# Fitting a minibinder to a greasy helix with charged edges

A binder for this site must cover a largely hydrophobic helix while accommodating the lysines and acidic side chains around it. Burying nonpolar surface is generally favorable, but burying a charge without a partner is costly. The target is a predicted methylated DNA-protein cysteine methyltransferase from Streptococcus, possibly one domain of it. All structures and binding changes here are computed, not measured in a laboratory.

Target sequence: MSSQNQKRTAFLAPDDYKDLLARIPAGKVATLASLREYMTAERGIHFTNPFETGVGVLVLAWKDDDLPYWRVLKAGGELNGKYPGGLSAQKEKLESEGLPVIAKGQRLFVKDYEEYLVDFSDSGK

Starting 65-residue minibinder: QEEEEEEDIEDLSEEELEEFLYSDRVIEMVKKFVRIYEKSGNSDDMNEAFRRMMVRYKAKVFGKN

Computed backbone of the complex, before any changes:
């Protein structure tokens, strides 16, 4: 009974993701995987796939609600050229917040991004 | 046998899923959605429309484009 209830498939709307994004402070980052891990641990939500989370973040990014979407990185800490303004805008925002951005060919990454992953248990339970 | 992987989104690796997620098709879908809901200014309407879009999009995505 109890363990099955903790594995419900998530169905979240963009407004639900606003809280997640707002909790990523300047100087910190997240990935889709770290966001999903937080939602699983805190709310007992089991995402069926990261696609729904990813689309929700993209909607907020293109809606331009002053949420820090640029702090959500691709796997491996890679910058996302599909955000508004492309790679150079994201790089500029991240560097202004003290995050080290490096190039590997044409791709950009936050160097040692794991050191900068926000710990949602610290910032907001 | 060596056909394109038509597996569920749940079967993709994170890298494969992100390549799909950030495809031009998905990005255009997102931009269109945002344009529609900037006009409404109503977050309840946006959330309901988002849910409907995700149901339709999952069906289209699994139908392979």
């Amino acid at each position: 009974m109890s363990s099955q209830n903790q594995k419900r498939t998530a169905f979240l709307a963009p407004d639900d993701y606003k809280d997640l994004l707002a909790r990523i402070p300047a100087g910190k980052v997240a990935t889709l995987a770290s966001l999903r891990e937080y939602m699983t641990a805190e709310r007992g939500i089991h995402f069926t796939n990261p696609f729904e989370t990813g689309v929700g973040v993209l909607v907020l990014a293109w809606k331009d609600d002053d949420l820090p979407y640029w702090r959500v990185l691709k796997a491996g800490g890679e910058l996302n050229g599909k955000y508004p303004g492309g790679l150079s805008a994201q790089k500029e925002k991240l560097e202004s917040e003290g995050l080290p951005v490096i190039a590997k060919g044409q791709r950009l990454f936050v160097k040692d991004y794991e050191e900068y992953l926000v710990d949602f248990s610290d910032s907001g339970k | 046998q060596e056909e394109e992987e038509e597996e569920d989104i749940e079967d993709l690796s994170e890298e494969e899923l992100e390549e799909f997620l950030y495809s031009d098709r998905v990005i255009e879908m997102v931009k269109k959605f945002v344009r529609i809901y900037e006009k409404s200014g109503n977050s309840d309407d946006m959330n309901e429309a988002f849910r409907r879009m995700m149901v339709r999009y999952k069906a289209k995505v699994f139908g392979k484009n």

Each mutant is made from, and compared with, the template, meaning the best design so far. Mutations always refer to the binder.

## 1. K31R

Q: True or false: K31R changes predicted binding very little.

A: True, and the template stays. Binder Lys31 rests against target Trp62, whereas arginine finds no lasting partner. Binder Val30 also loses touch with Trp62, suggesting that these particular contacts contribute little.

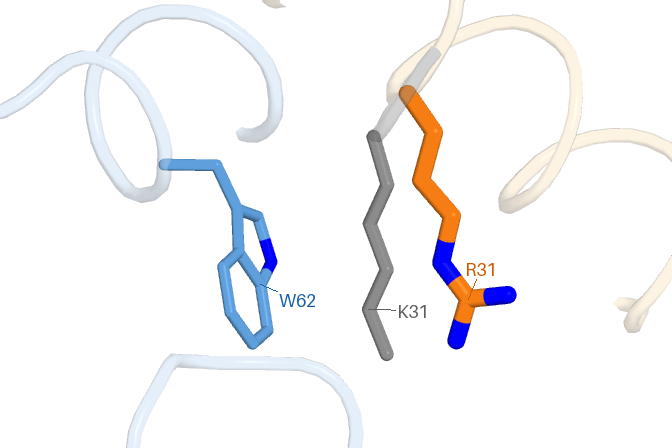
K31R is shown with the old side chain in gray, the new one in orange and target Trp62 in blue. These views use one predicted model apiece and draw its polar contacts as dashes; a bond that most other predictions lack is treated as absent in the text.

## 2. L21I+N47R

Q: Would L21I+N47R be expected to bind better or worse than the template?

A: Better, and both mutations carry forward. Binder Ile21 keeps leucine's contacts with target Phe51 and Gly54 but gives up Val55 and Leu58. Binder Arg47 trades asparagine's hydrogen bond to target Asp15 for a salt bridge with Asp16, and also lies against Phe11 and hydrogen-bonds to its backbone. Arginine's reach and charge plausibly help, but neither mutation is tested alone.

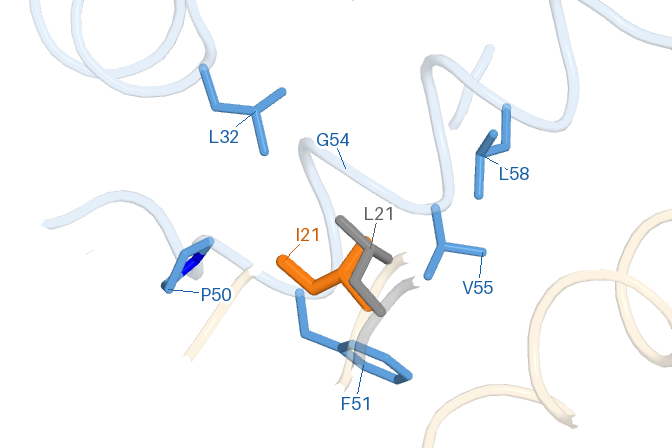
L21I is shown with target Phe51, Gly54, Val55 and Leu58.

## 3. V30F+K58D

Q: Any predicted binding penalty or bonus from V30F+K58D?

A: A large penalty, so the pair is dropped. Binder Phe30 meets target Leu58, Val59 and Trp62 as valine does, but binder Ile27 and Lys31 lose Leu58 and Trp62, respectively. Binder Asp58 lacks lysine's faint contacts with target Asn49 and Phe51. Crowding by the ring, the charge reversal or both could be responsible.

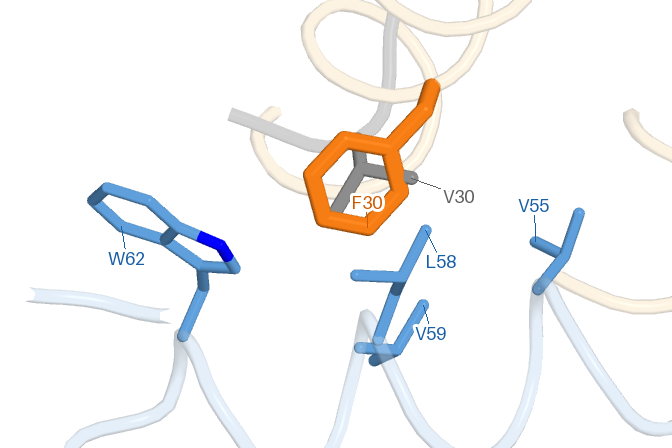
V30F is shown with target Val55, Leu58, Val59 and Trp62.

## 4. M46Q+F62Y

Q: Relative to the template, is M46Q+F62Y modelled as a tighter or a looser binder?

A: Neither, and the template stands. Binder Met46 only grazes target Val59 and Lys63, and glutamine grazes Asp15 instead. Binder Tyr62 brushes target Phe51, where phenylalanine has no stable contact. Both positions appear peripheral here.

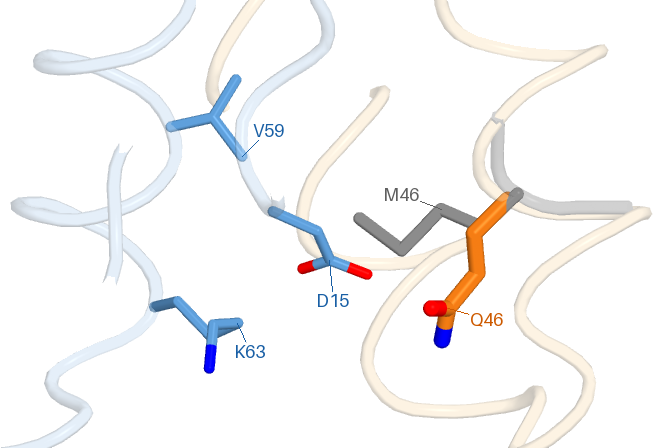
M46Q is shown with target Asp15, Val59 and Lys63.

## 5. Y22W+D24Y

Q: How does Y22W+D24Y fare in the prediction?

A: Far worse than the template. Binder Trp22 adds contacts with target Leu32 and Tyr83 but lacks tyrosine's backbone hydrogen bond with Lys82. Replacing binder Asp24 removes a salt bridge to that same lysine, and binder Arg47 and Phe50 lose their packing against target Phe11. The missing charge or the bulkier ring may be to blame.

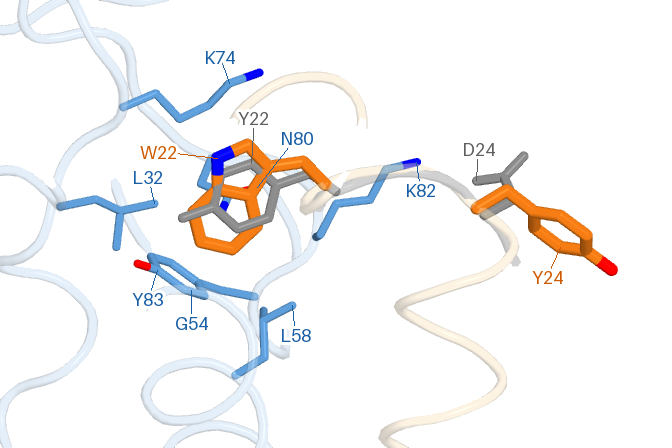
Y22W+D24Y is shown with target Leu32, Leu58, Lys74, Asn80, Lys82 and Tyr83.

## 6. E14W+V30F

Q: With E14W+V30F, is predicted binding tightened or loosened?

A: Loosened, by the look of it, so neither is kept. Binder Trp14 exchanges glutamate's contact with target Ala75 for Leu32, Ala33, Arg36 and Pro50. Binder Phe30 keeps target Val59 and gains Val55, but leaves Leu58 and Trp62. Both mutants carrying V30F fall behind, hinting that valine fits better, although each has a second mutation.

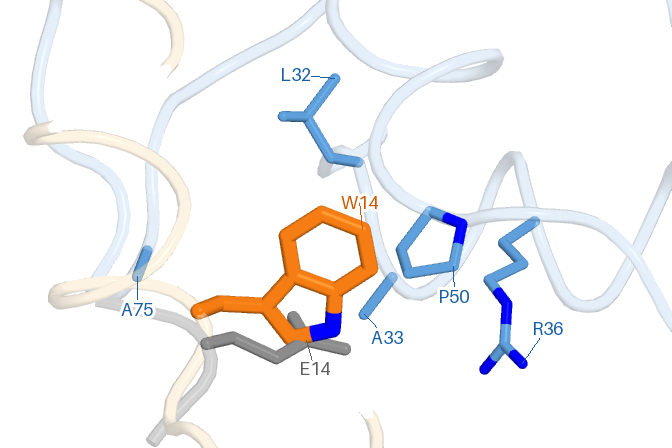
E14W is shown with target Leu32, Ala33, Arg36, Pro50 and Ala75.

## 7. S23W+F50I

Q: True or false: S23W+F50I makes little difference to computed binding.

A: False; it deteriorates sharply. In the template, binder Phe50 nestles among target Phe11, Ala13, Pro14, Val55, Gly56 and Val59, while binder Ser23, in a loop, skims Lys82. The mutant cannot be placed reliably, so its contacts are unknown. Isoleucine may underfill the ring's space, or tryptophan may disturb the loop.

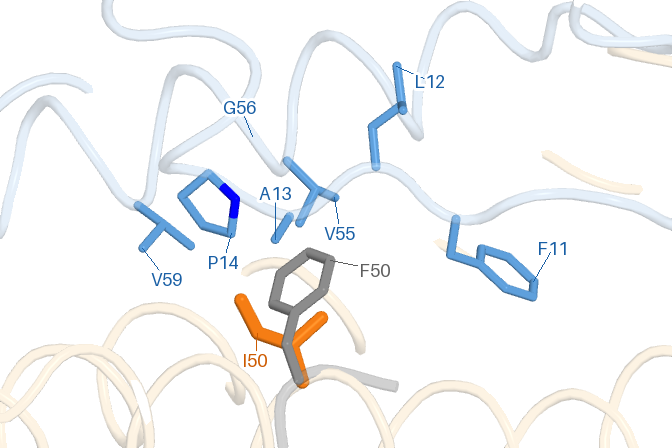
F50I is shown with target Phe11, Ala13, Pro14, Val55, Gly56 and Val59.

## 8. Y22F

Q: Would Y22F be predicted to bind better or worse than the template?

A: About the same, so tyrosine stays. Binder Phe22 retains target Leu58, Lys74 and Asn80, adds Leu32 and loses the backbone hydrogen bond with Lys82. The ring seems to matter more than its hydroxyl.

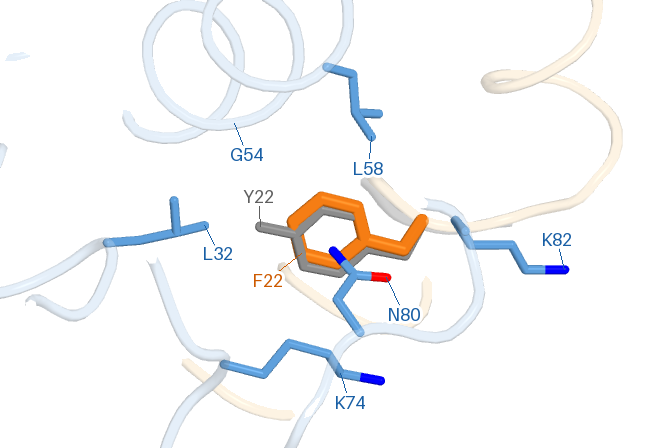
Y22F is shown with target Leu32, Leu58, Lys74, Asn80 and Lys82.

## 9. E15Q+S23A

Q: Any expected binding penalty or bonus from E15Q+S23A?

A: Neither, and the template is unchanged. Binder Gln15 loses glutamate's glancing contact with target Ala75, while binder Ala23 skims target Lys82 as serine does. Binder Ile9 and Leu17 gain contact with target Phe51, to no evident benefit.

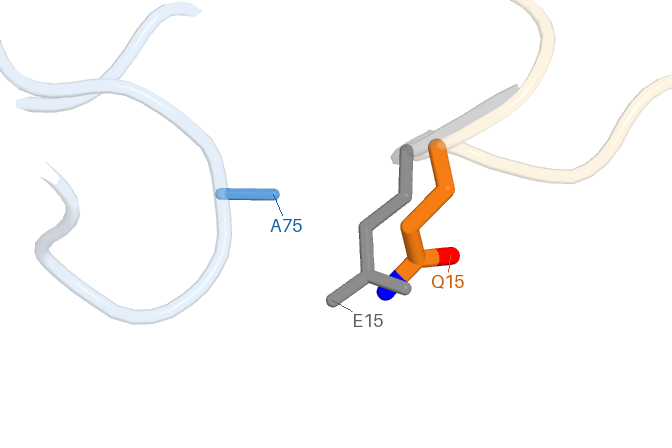
E15Q is shown with target Ala75.

## 10. Y22H

Q: Relative to the template, is Y22H predicted to bind more tightly or more loosely?

A: More loosely. Binder His22 still touches target Leu58, Lys74 and Asn80, and a hydrogen bond to Asn80 replaces the backbone one with Lys82. Since phenylalanine is tolerated, the smaller, more polar ring probably covers this surface less well.

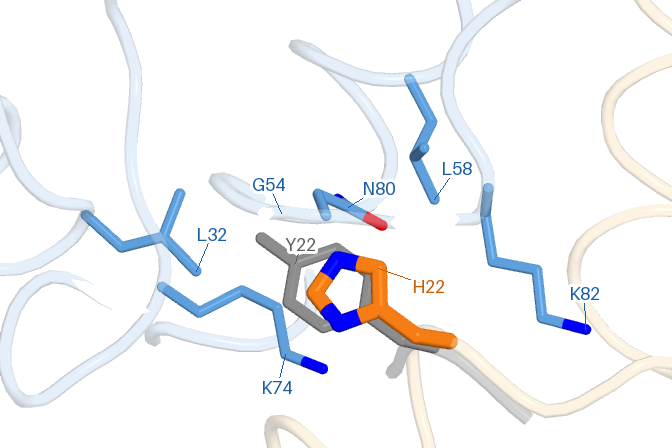
Y22H is shown with target Leu58, Lys74, Asn80 and Lys82.

## 11. F62Y

Q: Briefly, how does F62Y alone fare in modelled binding?

A: About as well as the template, which stays. Neither ring at binder position 62 holds a steady target contact here, and binder Phe50 loses target Val59 without apparent cost. This suggests that M46Q is also roughly neutral in mutant 4.

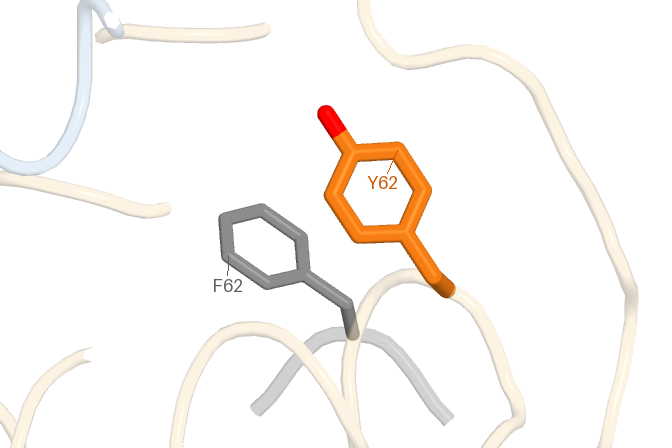
F62Y is shown with the old binder laid onto the new pose and no target residue near enough to draw.

## 12. Y22I+R51Q

Q: With Y22I+R51Q, is computed binding tightened or loosened?

A: Greatly loosened. Binder Ile22 touches target Lys74 and Lys82 but loses tyrosine's hold on Leu58 and Asn80. Binder Gln51 meets target Phe11 as arginine does, though binder Arg47 stops packing there. Losing the ring is a plausible cause, but R51Q may share the blame.

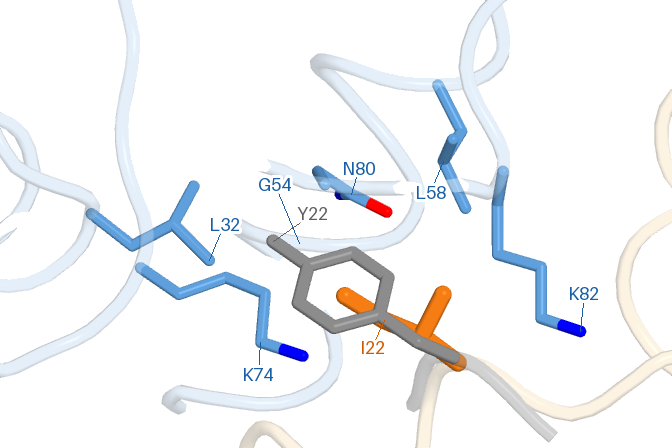
Y22I is shown with target Leu58, Lys74, Asn80 and Lys82.

## 13. Y37W

Q: True or false: compared with the template, Y37W changes predicted binding very little.

A: False; it improves, and Y37W joins the template. Binder Tyr37, on the third helix, scarcely reaches target Lys63, whereas tryptophan settles against Pro14, Val59 and Lys63. The larger ring likely buries nonpolar surface that tyrosine misses. Elsewhere, binder Ile9 and Leu17 gain target Phe51, and binder Tyr22 loses its backbone hydrogen bond with target Lys82.

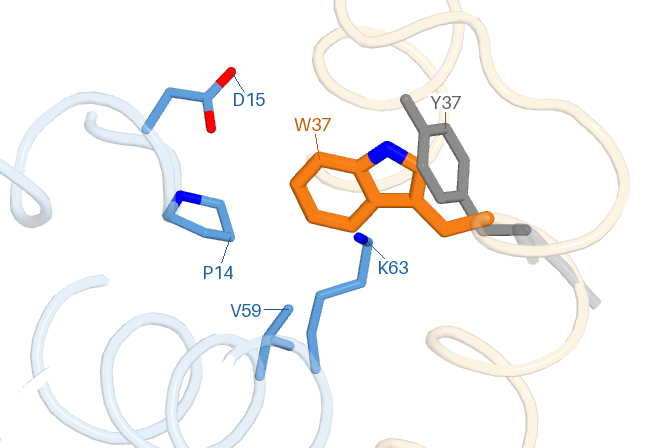
Y37W is shown with target Pro14, Asp15, Val59 and Lys63.

## 14. I27V

Q: Would I27V be expected to bind better or worse than the new template?

A: About the same, so isoleucine stays. The shorter binder Val27 keeps target Lys82 but no longer reaches Leu58, while binder Tyr22 regains its backbone hydrogen bond with Lys82. These changes may be minor, or may cancel.

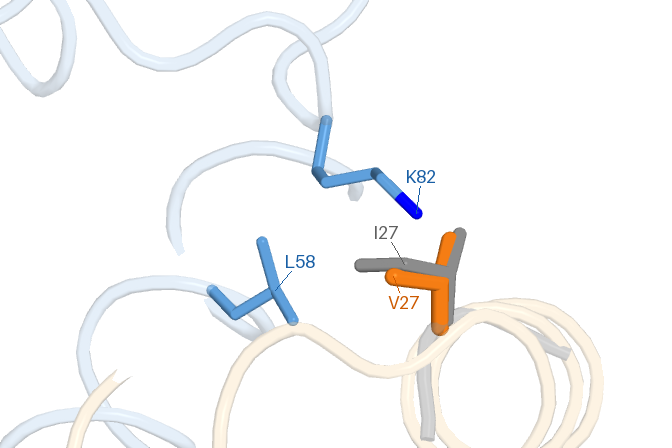
I27V is shown with target Leu58 and Lys82.

## 15. Y22F+K58A

Q: Any predicted binding penalty or bonus from Y22F+K58A?

A: A penalty, so neither is kept. Binder Phe22 holds tyrosine's contacts and adds target Leu32 and Gly54. Binder Ala58 loses lysine's salt bridge to target Glu52 and most of its contact with Phe51. Binder Ile9 and Phe20 also leave Phe51. Y22F alone is neutral on the earlier template, so K58A is the likelier cause.

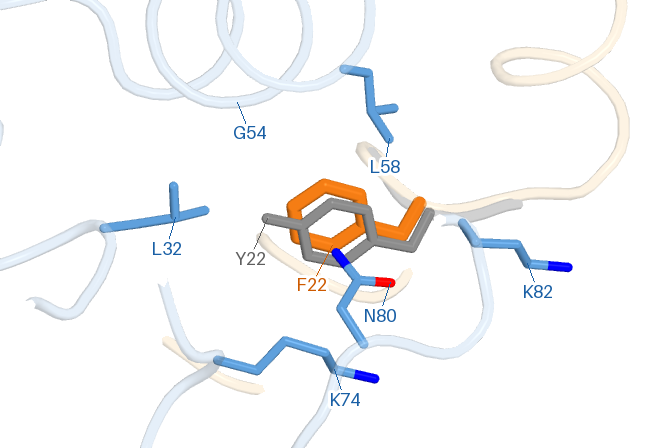
Y22F is shown with target Leu32, Gly54, Leu58, Lys74 and Asn80.

## 16. D8I+Y57F

Q: Relative to the template, is D8I+Y57F modelled as a tighter or a looser binder?

A: Tighter, and both mutations are kept. Binder position 8 has no lasting target contact before or after, and binder Phe57 lies against target Phe51 as tyrosine does. Binder Lys58 stops packing on Phe51 but keeps its salt bridge. The contacts do not explain the gain, and neither mutation can be credited alone.

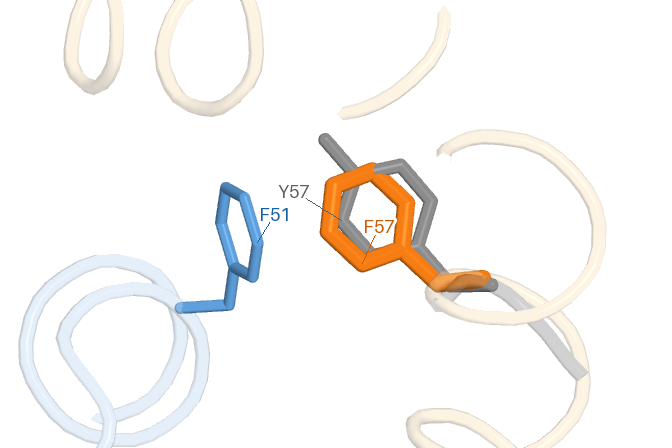
Y57F is shown with target Phe51.

## What this target wants

The best design carries D8I+L21I+Y37W+N47R+Y57F. It is predicted to bind far better than the starting design, with a confidently modelled interface.

Final sequence: QEEEEEEIIEDLSEEELEEFIYSDRVIEMVKKFVRIWEKSGNSDDMREAFRRMMVRFKAKVFGKN

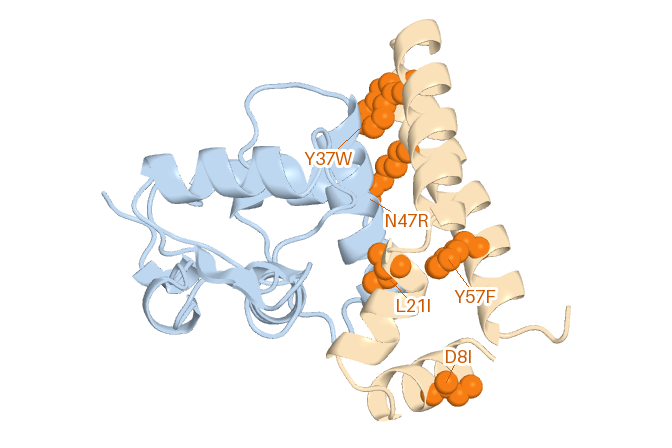
The final complex is shown with the target in pale blue, the binder in pale orange and the side chains that differ from the start as orange spheres.

The predictions favor a broad hydrophobic face. Binder Ile9, Leu17, Phe20, Ile21, Met54 and Phe57 gather around target Phe51, while binder Val30 and Val34 cover target Val59 and Trp62. Large aromatics, binder Phe50 and Trp37, span target Pro14 and Val59, and Trp37 is the only gain traced to a single mutation. At binder position 22, tyrosine or phenylalanine suits the surface formed by target Leu58, Lys74 and Asn80.

Around that face, the favored design pairs opposite charges: binder Arg47 with target Asp16, binder Asp24 with target Lys82, and binder Lys58 with target Glu52.

The predictions argue against histidine at binder position 22. Less certainly, because these mutations come in pairs, they also disfavor tryptophan or isoleucine there, phenylalanine at 30, isoleucine at 50, and removing the charges at 24 and 58.